# Shaping a nanobody against an acylphosphatase

The target was an acylphosphatase from the PVC group of bacteria.

Target sequence: MKQLHVYFSGRVQGVGFRYMAKQASNRFSVSGWVRNLPDGRVELLAEGEETELNLFLIEIQDRMKHCIKSTEISRGPASGLYSLFEIAYAS

The binder was a nanobody of 125 residues.

Starting sequence: EVQLVESGGGLVQPGGSLRLSCAASGVISDYNLMGWFRQAPGKGREFVATHGSESLGGRTNYADSVKGRFTISRDNAGNSVYLQMNSLRAEDTAVYYCLFFDISSSRGRLDGTYWGQGTQVTVSS

Backbone model:
Amino acid sequence: MKQLHVYFSGRVQGVGFRYMAKQASNRFSVSGWVRNLPDGRVELLAEGEETELNLFLIEIQDRMKHCIKSTEISRGPASGLYSLFEIAYAS
Amino acid sequence: EVQLVESGGGLVQPGGSLRLSCAASGVISDYNLMGWFRQAPGKGREFVATHGSESLGGRTNYADSVKGRFTISRDNAGNSVYLQMNSLRAEDTAVYYCLFFDISSSRGRLDGTYWGQGTQVTVSS
Repeated sequence: MKQLHVYFSGRVQGVGFRYMAKQASNRFSVSGWVRNLPDGRVELLAEGEETELNLFLIEIQDRMKHCIKSTEISRGPASGLYSLFEIAYAS
Repeated sequence: EVQLVESGGGLVQPGGSLRLSCAASGVISDYNLMGWFRQAPGKGREFVATHGSESLGGRTNYADSVKGRFTISRDNAGNSVYLQMNSLRAEDTAVYYCLFFDISSSRGRLDGTYWGQGTQVTVSS
């Protein structure tokens, strides 16, 4: 079990990004969350098997490619804290 | 850069079979996925099957809609993948795109994803 932590930059807020990510999560065995940040980025944290995580990322990037200018990706061991994938809200 | 050449598409009757091939060339990382996504008319591109490089343990993954009907394989050199599609159905009609995904991504390589030009698969009587 691995963790994928991603920041998406570009015109990524107000374009249905979080809804699309939630919908894509139903096609892969992933848990975690996606949220808008105050600085205009979208932050995503996903946990699952390594291949499932990579396929999830590929689908997100492909669906939103016209909106994303850059991604910042960090990988590591899963925390085990999440049982679902949900839209979260930054404070 | 990675370049992808896929082949093997065509017109086939329901229940028939086709075999797709994809060869990667260029700068090939040790940690990658290869496989296929497909795009039916009016839909987004969807996952079909992947095969990890040997460094990733050579694991295969399939979309639920194709499990038991499609088989992905990869040559030992890791630069070509094959998709055997059996028991084809009308809903399998799509353009099939070869995927190469570089898992060792960094900020300088924005998505690490490479797509082929696509090969048409049409299942029709």

The site comprised a target helix, from E50 to K65, and the strand beside it, from K69 to R75. In the starting design, binder F37, F47, L99, F101 and W115 covered the helix around target L55 and I58, while part of the CDR3 loop ran along the strand. Numbering is sequential along each chain and follows no antibody scheme.

All structures were predicted, and every outcome was computed from the modelled interface, not measured. Each design was compared with the template, the best design up to that point.

## Design 1: positions 107 and 110

Two CDR3 substitutions came together: R to D at position 107 and L to V at position 110. R107 had rested against target E72, while L110 had contacted target S70 and made a backbone hydrogen bond to T71.

The design ranked far worse, with no reliable pose. An aspartate may have been repelled by E72, but the substitutions' effects could not be separated.

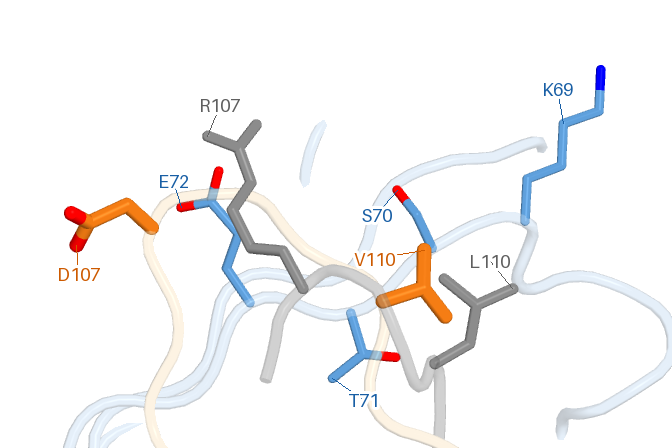
R107D and L110V beside target K69 to E72, with old side chains gray, new ones orange and target residues blue. Dashes in these pictures mark polar contacts in a single prediction; the text goes by what most predictions agree on, which may be fewer bonds.

## Design 2: position 111

The substitution was D to G at position 111, where the aspartate had lain against target Q61.

Predicted binding was stronger, and this became the template. G111 only grazed the target, but binder G108 gained a backbone-to-backbone hydrogen bond with target T71, and binder L110 now packed and hydrogen-bonded against Q61. Removing the side chain probably let the loop settle closer.

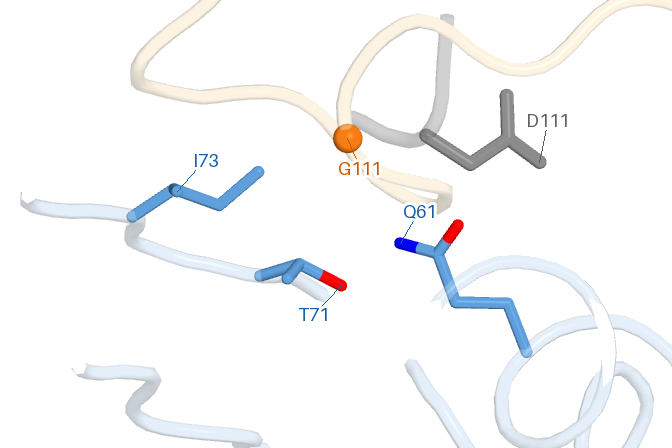
D111G with target Q61, T71 and I73.

## Design 3: position 108

Next came G to A at position 108. The glycine's backbone had paired with that of target T71.

This ranked far worse. A108 hardly reached T71, and binder R107 lost its packing on target E72, although binder R59 gained a salt bridge to target E50. Even a methyl group seemed to disturb the loop's fit along the strand.

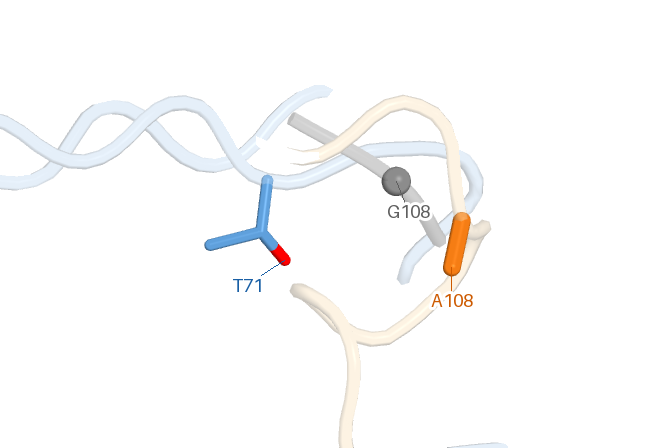
G108A with target T71.

## Design 4: positions 106 and 109

This design combined S to F at position 106 with R to D at position 109. S106 had paired backbones with target I73. R109 had hydrogen-bonded to the backbone of target K65 and I68, packed on K69 and bonded to T71 through its own backbone.

Predicted binding was far weaker, and no dependable pose emerged. Either added bulk or reversed charge could have been responsible.

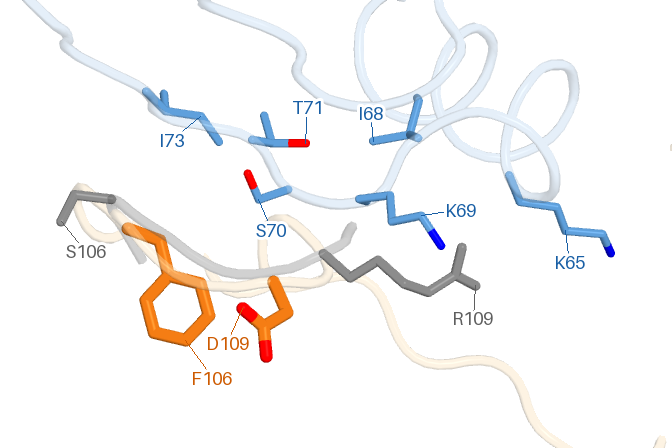
S106F and R109D with target K65, I68, K69, T71 and I73.

## Design 5: position 106

The only substitution was S to Y at position 106, where the serine had shared a backbone hydrogen bond with target I73.

The design ranked far worse and could not be placed confidently. An aromatic ring was probably too large where the backbones approached so closely.

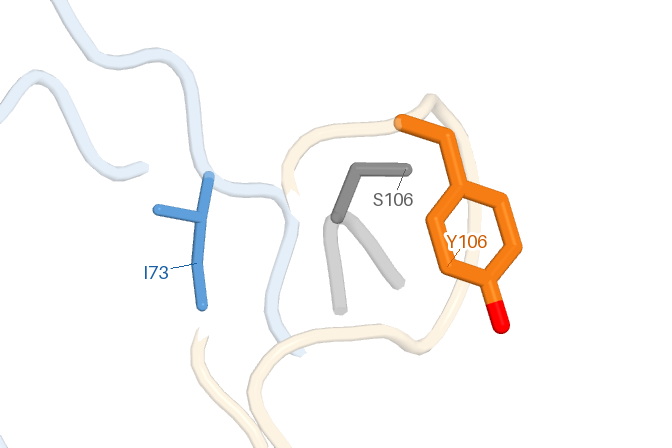
S106Y, overlaid on the template's pose, with target I73.

## Design 6: position 107

R to S at position 107 replaced an arginine that had packed on target E72 and formed a salt bridge with it.

The ranking was essentially unchanged, and the template stayed. S107 merely brushed target T71 and E72. The salt bridge apparently added little, as is common for charge pairs exposed to water.

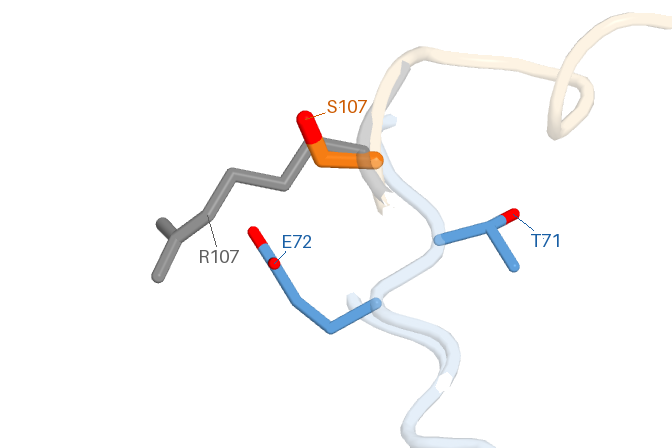
R107S with target T71 and E72.

## Design 7: position 110

The substitution was L to Y at position 110. The leucine had packed on target Q61 and K65, with a backbone hydrogen bond to Q61.

Predicted binding weakened. Y110 kept the hydrogen bond but not the packing, and binder R109 lost its bond to the K65 backbone. The rigid ring probably fitted poorly and displaced its neighbour.

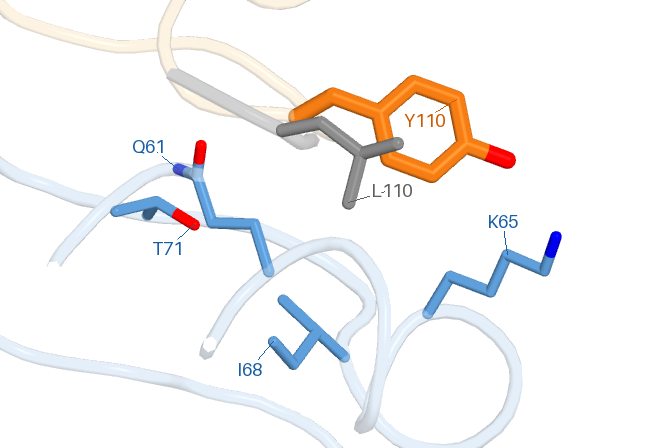
L110Y with target Q61, K65, I68 and T71.

## Design 8: position 109

R to G at position 109 removed the side chain that had reached the backbone of target K65 and I68 and lain against K69.

This design ranked worse. G109 retained only the backbone bond to target T71, and binder L110 no longer packed on target Q61. Arginine can donate hydrogen bonds to exposed carbonyls near a helix end, which probably anchored the loop.

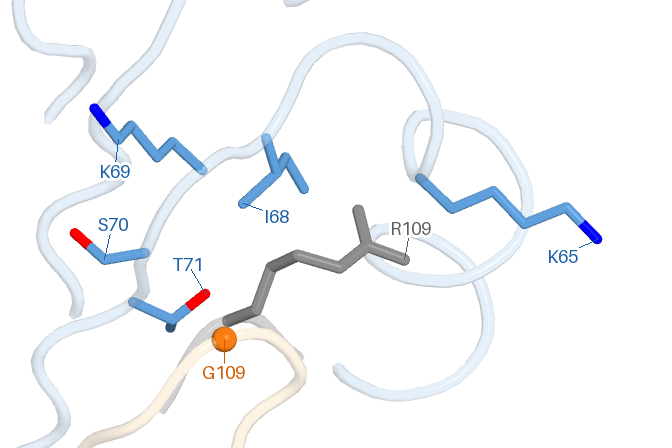
R109G with target K65 and I68 to T71.

## Design 9: position 108

Here the substitution was G to R at position 108, whose backbone had been hydrogen-bonded to that of target T71.

Predicted binding became far weaker, with no trustworthy pose. As with alanine, the likely problem was a lack of room, or a backbone shape that favored glycine.

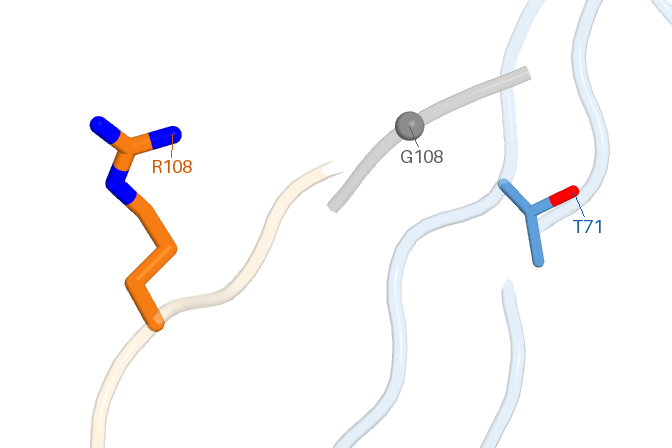
G108R, overlaid on the template's pose, with target T71.

## Design 10: position 111

G to R at position 111 replaced a residue in only faint contact with target Q61, T71 and I73.

It ranked far worse, and its placement was uncertain. Since glycine had also outranked aspartate, space probably mattered more here than charge.

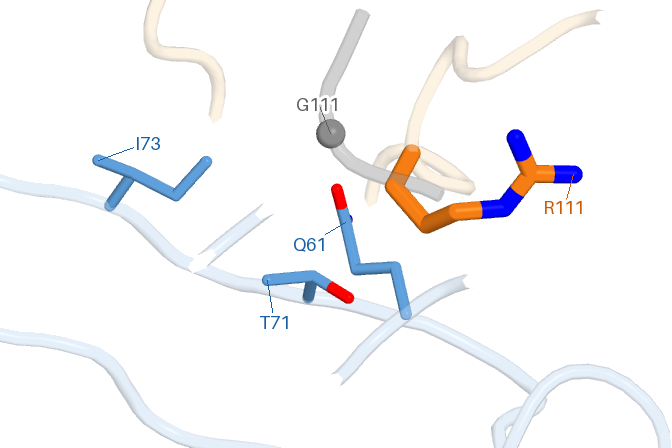
G111R with target Q61, T71 and I73.

## Design 11: positions 110 and 111

L to V at position 110 was paired with G to P at position 111. L110 had packed on target Q61 and K65, while G111 had skimmed the surface nearby.

The pair ranked far worse and yielded no convincing complex. Valine has less reach and proline constrains the backbone, but neither was tested alone.

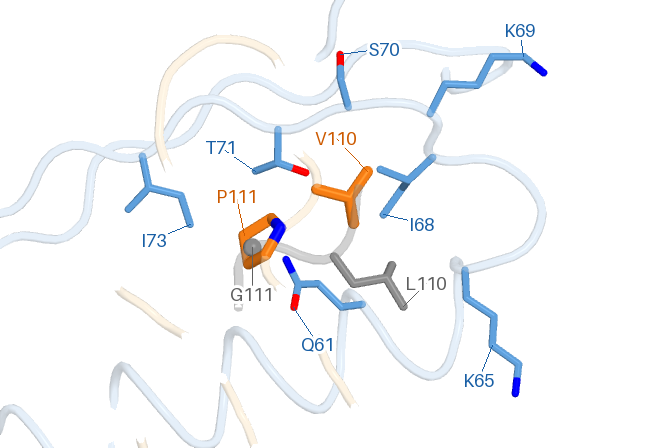
L110V and G111P with target Q61, K65, I68, T71 and I73.

## Design 12: position 101

The substitution was F to D at position 101. The ring had covered N54, L57 and I58 on the target helix.

Predicted binding was far weaker, and no reliable pose remained. A short, charged side chain was presumably costly to bury against this largely nonpolar patch.

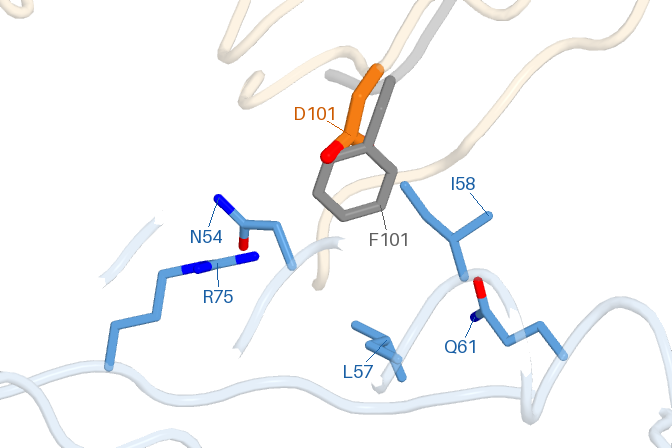
F101D, overlaid on the template's pose, with target N54, L57 and I58.

## Design 13: position 106

This design carried S to T at position 106, the site of backbone pairing with target I73.

It ranked better and became the template. T106 preserved the pairing, although binder R107 lost its salt bridge to target E72. The contacts did not explain the gain, but threonine favors extended backbones and is far smaller than tyrosine.

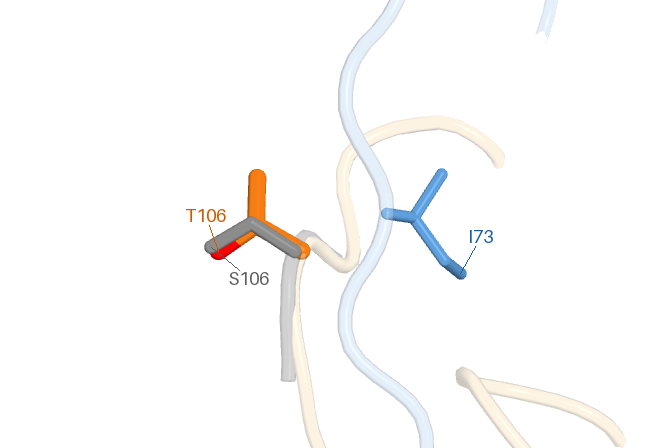
S106T with target I73.

## Design 14: positions 105 and 112

S to V at position 105 accompanied G to N at position 112. S105 had only grazed target I73, and G112 had made no consistent contact.

Predicted binding strengthened, and both substitutions entered the template. V105 still just brushed I73, while N112 hydrogen-bonded to target Q61. The salt bridge from binder R107 returned, but backbone bonds from binder I103 to target R75 and from binder L110 to Q61 disappeared. The asparagine's bond may have helped, though neither substitution could be credited alone.

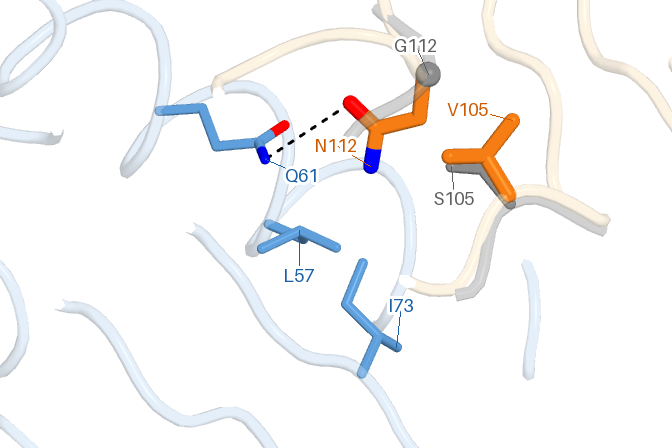
S105V and G112N with target L57, Q61 and I73.

## Design 15: position 108

G to A at position 108 was tried on the updated template, where glycine still paired with target T71.

The design ranked worse. A108 kept the pairing this time, but binder R107 lost its packing on target E72. Binder R109 gained contact with target S70 and gave up its bonds to the K65 and I68 backbone. The methyl group apparently shifted the neighbouring residues.

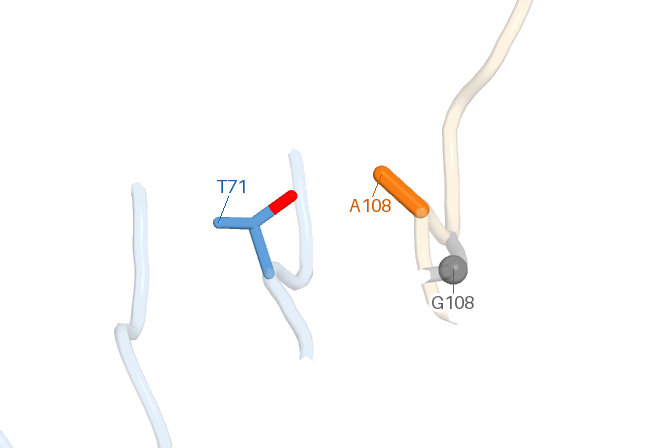
G108A with target T71.

## Design 16: position 108

G to R at position 108 was also revisited, again replacing the backbone partner of target T71.

The result ranked far worse, without a credible pose. The intervening substitutions had apparently made no room for a long side chain.

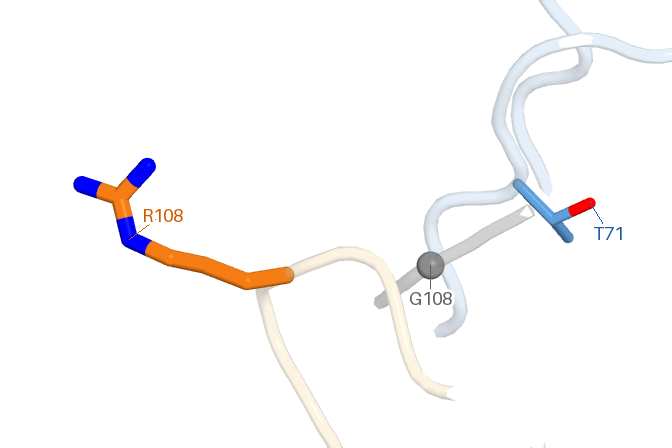
G108R, overlaid on the template's pose, with target T71.

## Design 17: position 56

In CDR2, L to S at position 56 replaced a leucine that had scarcely reached target E50.

Predicted binding was stronger, making this the template. S56 made no lasting target contact, and binder I103 lost its packing on target N54 and R75. The contacts did not account for the gain, though serine may have suited an exposed position better.

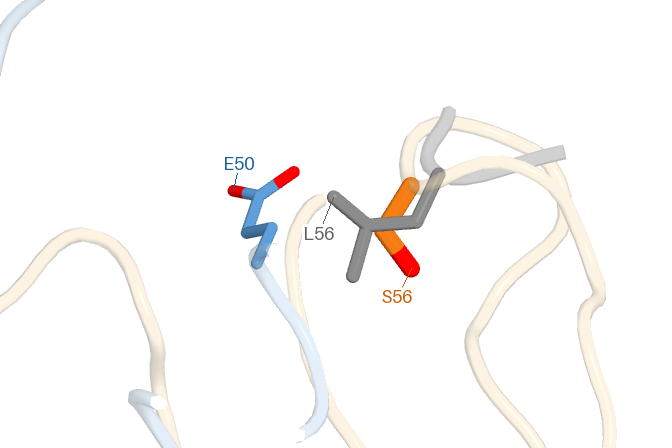
L56S with target E50.

## Design 18: position 113

The substitution was T to I at position 113, where the threonine had hydrogen-bonded to target Q61.

This ranked worse. I113 packed on target I58 and Q61, but the hydrogen bond was gone, as were those from binder R109 to the target's K65 and I68 backbone. The added nonpolar contact apparently did not make up for these losses.

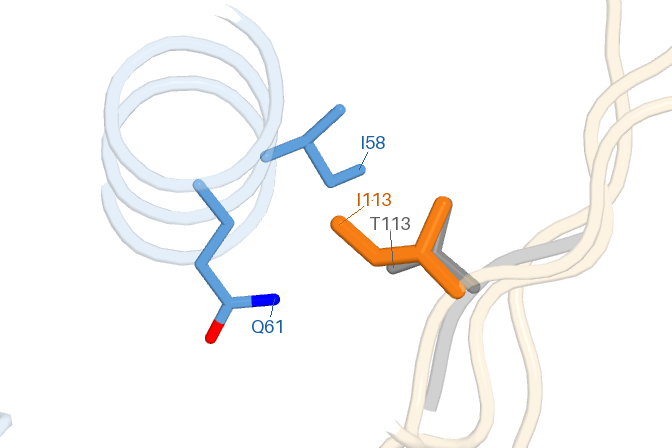
T113I with target I58 and Q61.

## What the target favored

Design 17 was the best overall and ranked far better than the start. Its predicted interface was confident, and it carried L56S, S105V, S106T, D111G and G112N.

Final sequence: EVQLVESGGGLVQPGGSLRLSCAASGVISDYNLMGWFRQAPGKGREFVATHGSESSGGRTNYADSVKGRFTISRDNAGNSVYLQMNSLRAEDTAVYYCLFFDISVTRGRLGNTYWGQGTQVTVSS

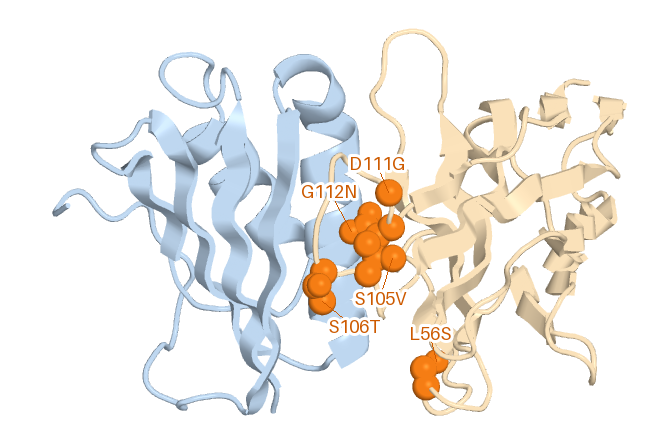
The final complex, with the target pale blue, the binder pale orange and side chains that differed from the start as orange spheres.

On the target helix, the predictions favored nonpolar cover of L55, L57 and I58. Binder F37, F47, L99, F101 and W115 supplied it, although only F101 was varied. Target Q61 suited polar partners, with T113 preferred over isoleucine and N112 arriving alongside V105. At the helix end, the predictions favored arginine at binder position 109 to reach the backbone, and leucine at 110 for packing.

Along the target strand, they favored backbone pairing with T71 and I73, through glycine at binder position 108 and a compact threonine at 106. Glycine at 111 seemed to let the loop lie close. The salt bridge from binder R107 appeared dispensable, and serine outranked leucine at binder position 56.

The predictions argued against the side chains tried in place of glycine at 108 and 111, against tyrosine at 106 or 110, and against an acidic residue at 101.